# A minibinder against the enamine deaminase RidA

The target was RidA, an enzyme of the YjgF/YER057c/UK114 family that clears reactive enamine intermediates. The binding site lay mostly on its helices and neighbouring loops, where charged side chains bordered a hydrophobic patch.

Target sequence: MTAKRTLVSSGSDFESTVGYSRAVRIGAHVAVAGTTGNGPTGDIAAQTRDALRRIEIALHEAGATLADVIRTRIFVTDISRWREVGAVHAEVFGDIRPVATMVEVAALIAPELMVEIEADAYVAS

Starting binder, 85 residues: GRRKRFLATVDLFADRLLPSGLGYEPVSEEELVFVVEVPEEVTLSEVHVLARRLVEGEREAVRRRAKAEAPDAEAHPFVVLKRLR

Modelled complex:
Amino acid sequence: MTAKRTLVSSGSDFESTVGYSRAVRIGAHVAVAGTTGNGPTGDIAAQTRDALRRIEIALHEAGATLADVIRTRIFVTDISRWREVGAVHAEVFGDIRPVATMVEVAALIAPELMVEIEADAYVAS
Amino acid sequence: GRRKRFLATVDLFADRLLPSGLGYEPVSEEELVFVVEVPEEVTLSEVHVLARRLVEGEREAVRRRAKAEAPDAEAHPFVVLKRLR
Repeated sequence: MTAKRTLVSSGSDFESTVGYSRAVRIGAHVAVAGTTGNGPTGDIAAQTRDALRRIEIALHEAGATLADVIRTRIFVTDISRWREVGAVHAEVFGDIRPVATMVEVAALIAPELMVEIEADAYVAS
Repeated sequence: GRRKRFLATVDLFADRLLPSGLGYEPVSEEELVFVVEVPEEVTLSEVHVLARRLVEGEREAVRRRAKAEAPDAEAHPFVVLKRLR
């Protein structure tokens, strides 16, 4: 049986230019692209919350919820501030508890961006 | 049977133009809060669906508030669940 491939778009011109989707669903599996969040410069917690909100929107468009998330990967520009990021993650995922990775990277696509998050979900039925 | 309860916190955001063009902002500092109580066997994913249905039932109030605070934006509620006790 061949699983249907569904692409979720955010409407960004960057998606077609680079050749990527906001999310991809094949059967029960949903992959959500690396997502940054809006927030004041220097406010990594606000950026984290907005990134997770955008991820929820993408999950919902793919027919999934945050409760279906099994893995997050978190890329930060300043790992010393992991507690601020972790507190937001715990607020959102405290009852869901996906596996998670957080690592420091040299840069994200714009200098004011401090966090980027990707997520995998599995819709059990 | 046994039952479980969740606090569903709904943060209100509106899409608005920023100088950067990159996002959503909080509509206000106030939150909508619901208690969702379900039989123990209901899955967490099903609780999320139910919580979003409650938010959709409040959708007109959420949209009116977002329009008052950011009239040219679309409201995007974000739902967070916390299990009680």

All structures and binding effects described here were predicted by computation, and none was measured.

In the starting model, binder F78 on strand 3 lay against target L52, R53, E56, L66 and V92. Further along that strand, V80 met target E91 and V92, and R83 made a backbone hydrogen bond to target D95. On binder helix 1, L44 rested on target A67, D95 and I96, H48 on target T65 and L66, and R52 on target H60 while pairing with target E56. On strand 1, binder D11 paired with target R49, and binder F13 covered target R53. Binder Y24 on strand 2 added a backbone hydrogen bond to target N38.

## Helix 1 and the strands

Step 1 made the replacements T43S+H48Y+V62F, and predicted affinity stood far above that of the starting design. Binder Y48 kept the histidine's contacts with target T65 and L66 and also reached A67 and I96. Binder positions 43, in a loop, and 62, in helix 1, had no steady target contact before or after. Elsewhere, binder D11 switched its salt bridge from target R49 to R53, and binder D15 paired with target R54 while coming close to the like charge of target D50.

The larger ring plausibly covered more hydrophobic surface, but no replacement was tested alone, so the credit could not be divided. All three were carried forward into the parent, meaning the best design so far.

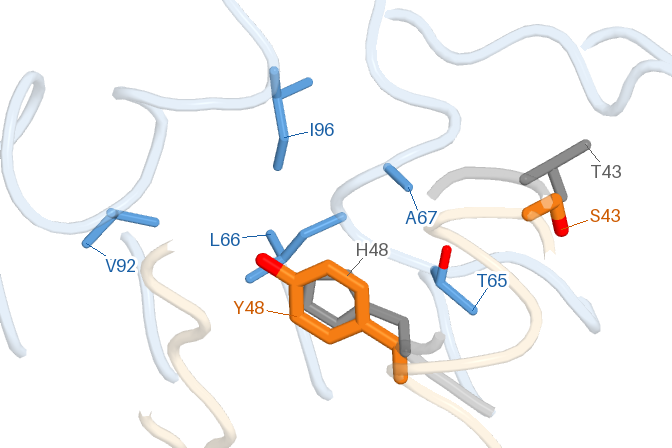
H48Y and T43S with target T65, L66, A67, V92 and I96, showing old side chains in gray, new ones in orange and target residues in blue. In every panel, a dashed line is a polar contact in that particular model; the discussion ignores those that don't recur across predictions.

In step 2, introducing F13Q+L17Q+R83N was predicted to weaken binding greatly. In the parent, binder F13 lay against target R53 and I57, binder L17 touched target S12, and binder R83 made its backbone bond to target D95. The variant could not be placed reliably on the target, so its contacts were unknown. Trading two hydrophobic strand 1 side chains for polar glutamines may have cost packing.

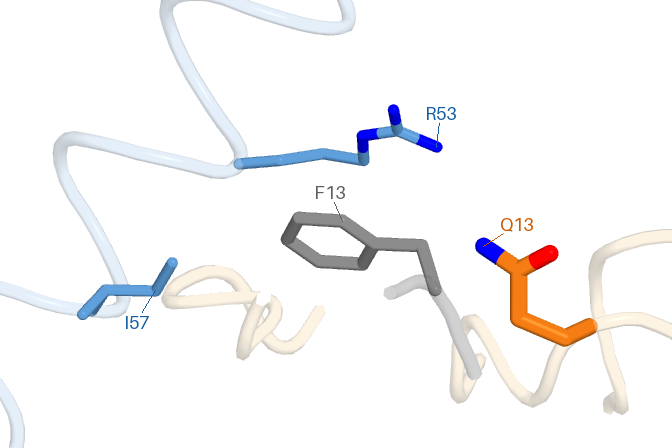
F13Q with target R53 and I57, the variant overlaid on the parent's pose.

After D15F+Y48L+R52K in step 3, the binder was expected to hold the target far more loosely than the parent did. Binder D15 had paired with target R54, and binder Y48 had covered the patch around target L66. Binder R52 had formed a salt bridge with target E56 and a hydrogen bond to target H60. No dependable model of the new complex emerged, and the loss of an acid, an aromatic ring or a guanidinium group could each have contributed.

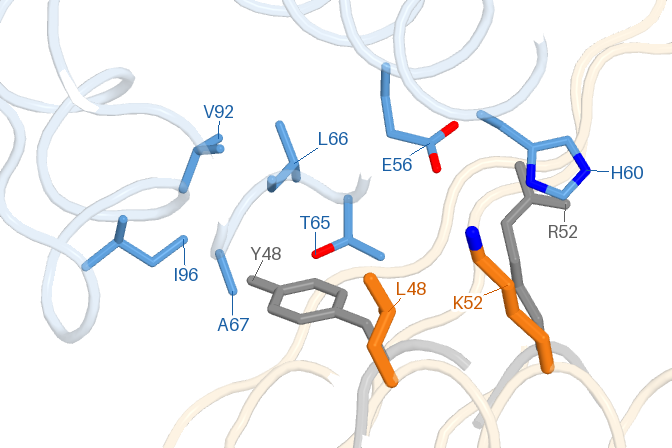
Y48L and R52K superimposed on the parent's pose, with target E56, H60, T65, L66, A67 and I96.

With L17T+F78Q+V80K in place in step 4, the binder was predicted to underperform the parent by a wide margin. Binder F78 had nestled among target L52, R53, E56 and V92, with binder V80 also on V92 and binder L17 on target S12. The variant's binding mode was uncertain. An amide and a charged amine would probably suit the surface around target V92 poorly, because burying polar groups strips them of water.

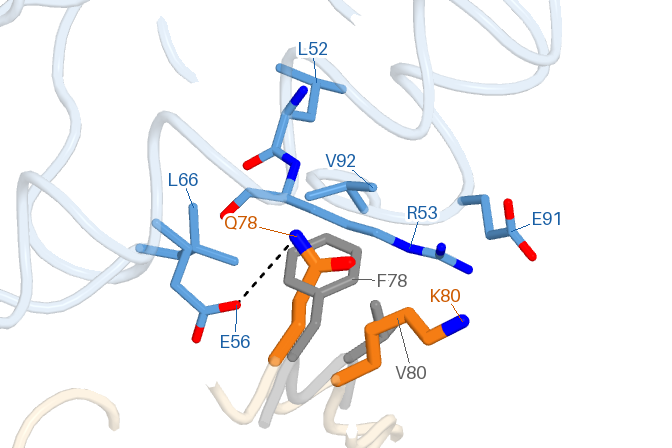
F78Q and V80K with target L52, R53, E56, L66, E91 and V92.

Step 5, the single replacement P26D, gave a large loss of predicted affinity. Binder P26, on strand 2, had only grazed target N38, and the variant had no reliable placement, so contacts did not explain the result. Proline restricts the backbone, and its removal may have changed the local shape, although the added charge was another possible cause.

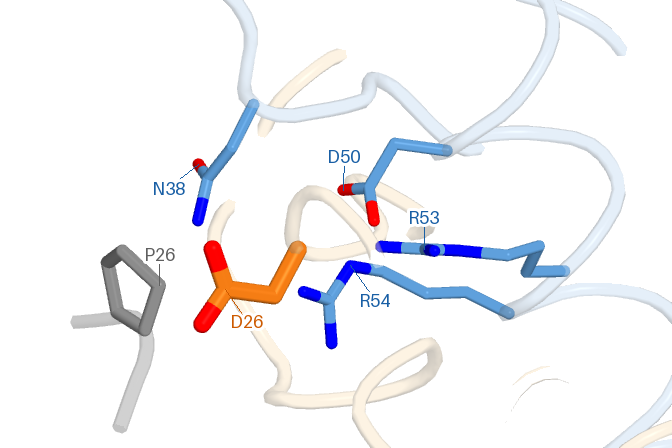
P26D overlaid on the parent's pose, with target N38, D50, R53 and R54.

## Along the target helix from R49 to H60

As a variant of the parent, R52K in step 6 was a weaker binder in the prediction. The lysine kept the salt bridge to target E56 but lost the arginine's hydrogen bond and packing with target H60. Binder D11 also moved from target R53 back to R49, and binder D15 was no longer close to target D50. Positive charge alone seemed insufficient at position 52, where arginine's broad, flat guanidinium group could serve both the acid and the histidine.

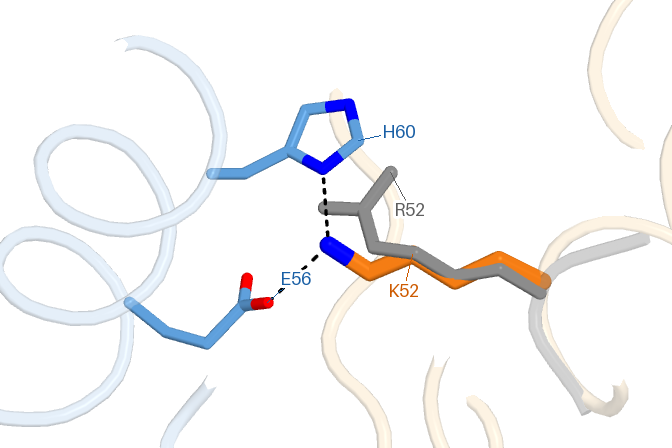
R52K with target E56 and H60.

Computed affinity after D11P+F13M+L81D, in step 7, fell far below the parent's. Binder D11 had paired with target R53, binder F13 had covered target R53 and I57, and binder L81 had just brushed target D95. The new contacts could not be established. Proline lacks both the acid's charge and the backbone NH used in strand pairing, while methionine lacks a flat ring, so several causes were plausible.

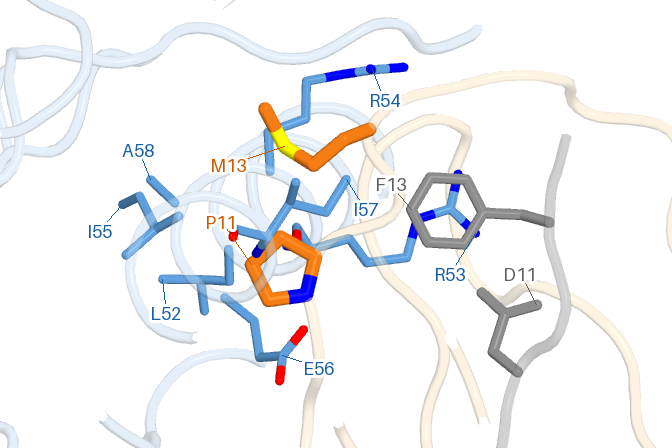
F13M and D11P laid onto the parent's pose, beside the target stretch from L52 to A58.

When F78Y was introduced in step 8, modelled binding weakened sharply. The tyrosine still met target R53 and E56, but the phenylalanine's contacts with target L52 and V92 were gone. The two side chains differ only by a hydroxyl group. That group presumably found too little room, or no polar partner, in the hydrophobic part of the site and kept the ring from settling there.

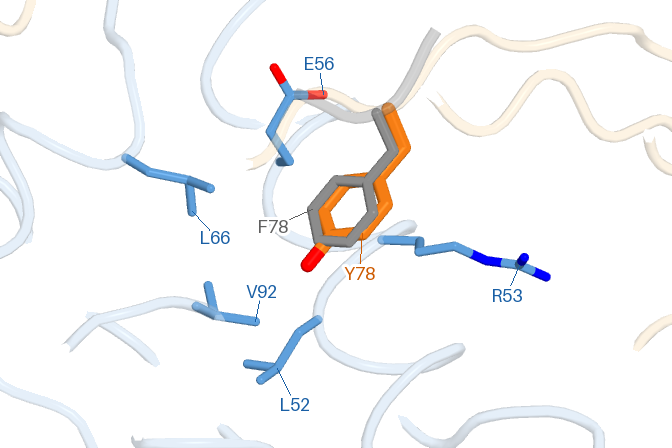
F78Y with target L52, R53, E56, L66 and V92.

After L44Y+H76Y+F78D in step 9, the binder's predicted grip was much looser than the parent's. Binder L44 had touched target A67, and binder H76, on strand 3, had touched target I57. No trustworthy arrangement was found for the variant. Given step 8, a short, charged aspartate in place of the ring facing target L52 and V92 was a likely cause, although the bulkier tyrosines could not be cleared.

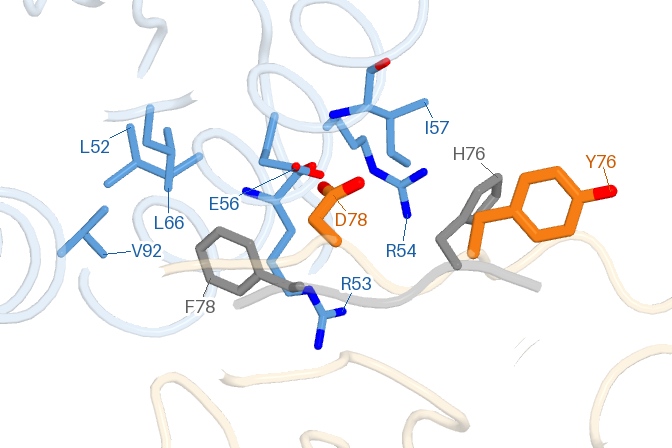
F78D and H76Y on the parent's pose, with target L52, R53, E56, I57, L66 and V92.

With D15A+R52K+F78W in place in step 10, the binder fell far short of the parent in predicted binding, and its position on the target was unresolved. Alanine could not reproduce the salt bridge from binder D15 to target R54, and R52K had already been unfavorable alone. Tryptophan may have been too large for the space between target L52 and V92, but this combination did not isolate its effect.

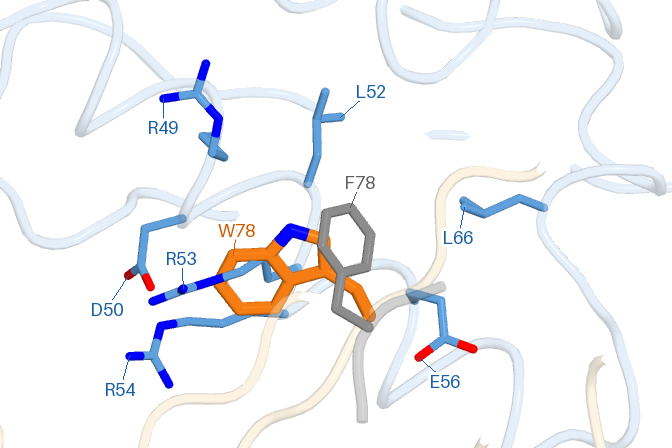
F78W superimposed on the parent's pose, with target residues including L52, R53, E56 and L66.

In step 11, R52L led to a large predicted affinity loss. The leucine made only glancing contact with target H60, without the hydrogen bond or the salt bridge to target E56. Binder V79 gained a backbone hydrogen bond to target E56, while binder V80 lost its contact with target V92. Lysine had kept the salt bridge and cost less, which suggested that both the charge pair and the histidine contact mattered.

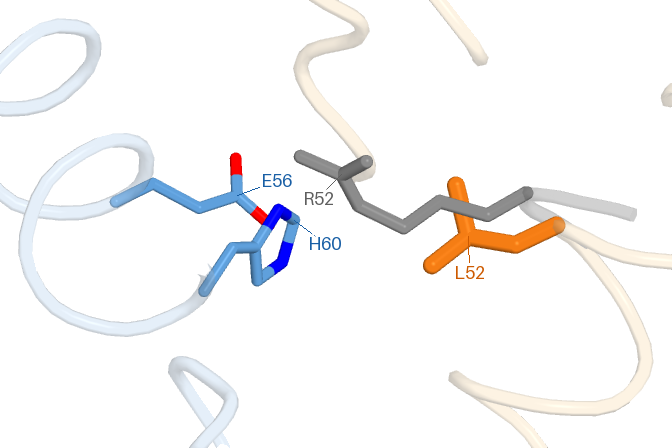
R52L with target E56 and H60.

As a variant of the parent, P77I in step 12 was predicted to be a stronger binder. Proline and isoleucine alike barely reached target E56, so direct contact did not explain the gain. Elsewhere, binder D11 added a salt bridge to target R49, and binder D15 no longer sat close to the like charge of target D50. Isoleucine favors strand geometry and may have improved the shape of strand 3 next to binder F78. P77I was kept, and this design became the parent.

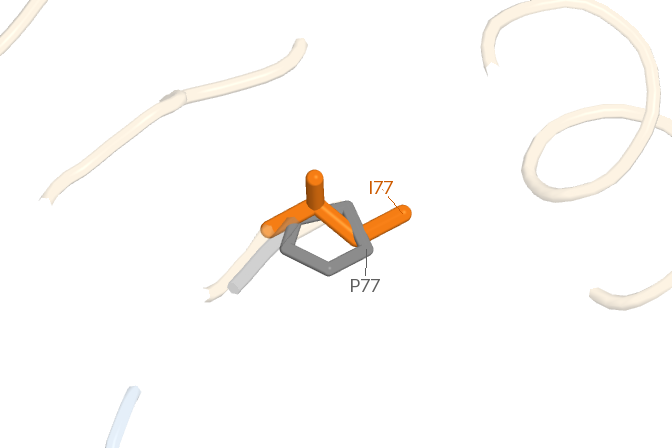
P77I, with no target residue near enough to be drawn.

Predicted affinity after F13Y+L22E+F78K, in step 13, stood far below that of the new parent. Binder F13 had lain on target R53 and I57, binder loop residue L22 on target I109, and binder F78 among target L52, R53, E56, L66 and V92. The variant yielded no credible complex. Each replacement made a hydrophobic contact residue more polar, and the lysine at position 78 was a natural suspect, though an unproven one.

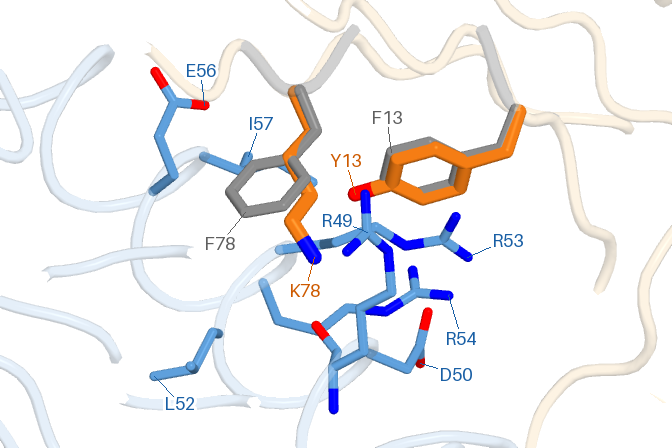
F78K and F13Y overlaid on the parent's pose, with target residues including L52, R53, E56 and I57.

## Around target R53 and A67

Introducing E29K in step 14 was expected to weaken binding. Binder E29, on strand 2, had formed a salt bridge with target R53, whereas the lysine found no lasting partner. The charge reversal probably suited this region poorly because target R49, R53 and R54 already made it positive.

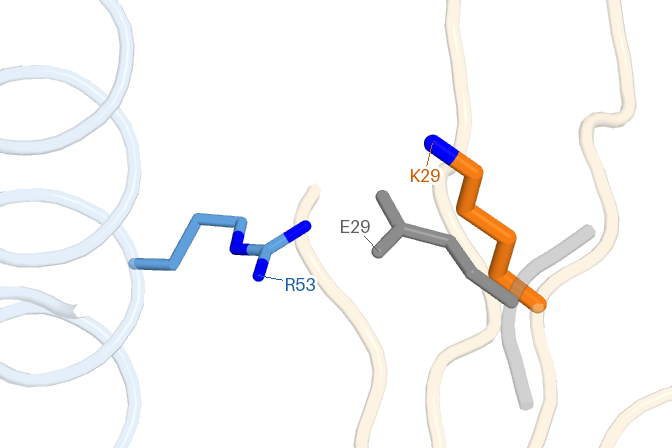
E29K with target R53.

After L44I in step 15, the modelled binder held the target more loosely than the parent did. Both side chains rested on target A67, so the contacts offered no explanation. Isoleucine branches closer to the backbone and is generally less comfortable in a helix, which may have mattered in helix 1.

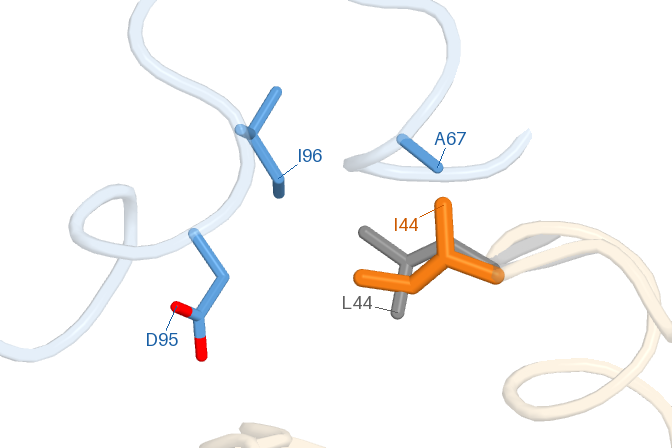
L44I with target A67, D95 and I96.

With F13D in place in step 16, the binder was computed to underperform the parent greatly. The aspartate still touched target R53 and formed a salt bridge with it, but lost the contact with target I57. Binder D15 also paired with target R53, while binder D11 and E29 lost their bridges to it. The new acid appeared mainly to reshuffle the partners of an arginine that already had them, at the price of hydrophobic packing.

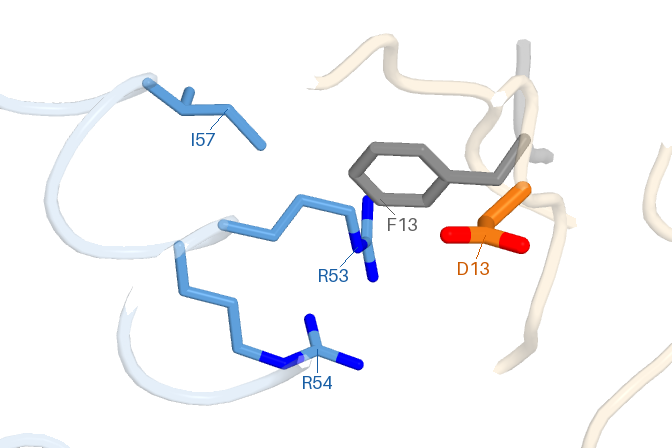
F13D with target R53, R54 and I57.

## The whole interface

The best design was the one from step 12, carrying T43S+H48Y+V62F+P77I. It was predicted to bind far better than the starting design, and its interface was modelled with confidence.

Final sequence: GRRKRFLATVDLFADRLLPSGLGYEPVSEEELVFVVEVPEEVSLSEVYVLARRLVEGEREAFRRRAKAEAPDAEAHIFVVLKRLR

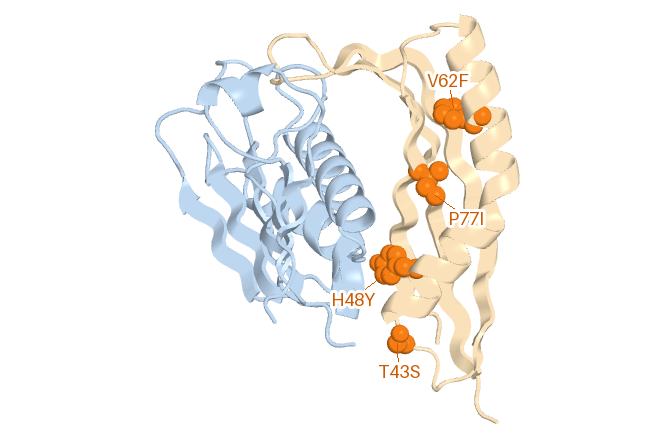
The final complex, with the target in pale blue, the binder in pale orange and the side chains changed by T43S+H48Y+V62F+P77I as orange spheres.

The predictions favored a hydrophobic centre, with phenylalanine at binder position 78 against target L52, L66 and V92, and another at position 13 across target R53 and I57. On helix 1, they favored arginine at 52 for target E56 and H60, and leucine over isoleucine at 44. Tyrosine at 48 extended the packing to target A67 and I96, although its benefit was seen only together with T43S+V62F.

Around that centre, the favored design set binder acids D11, D15 and E29 against the cluster of target R49, R53 and R54, with only E29 tested alone. Binder P26 and I77 were preferred despite making little contact, possibly for their effect on backbone shape. The predictions argued against polar groups at position 78, even a single hydroxyl, against aspartate at 13 or 26, against lysine or leucine at 52, and against a positive charge at 29.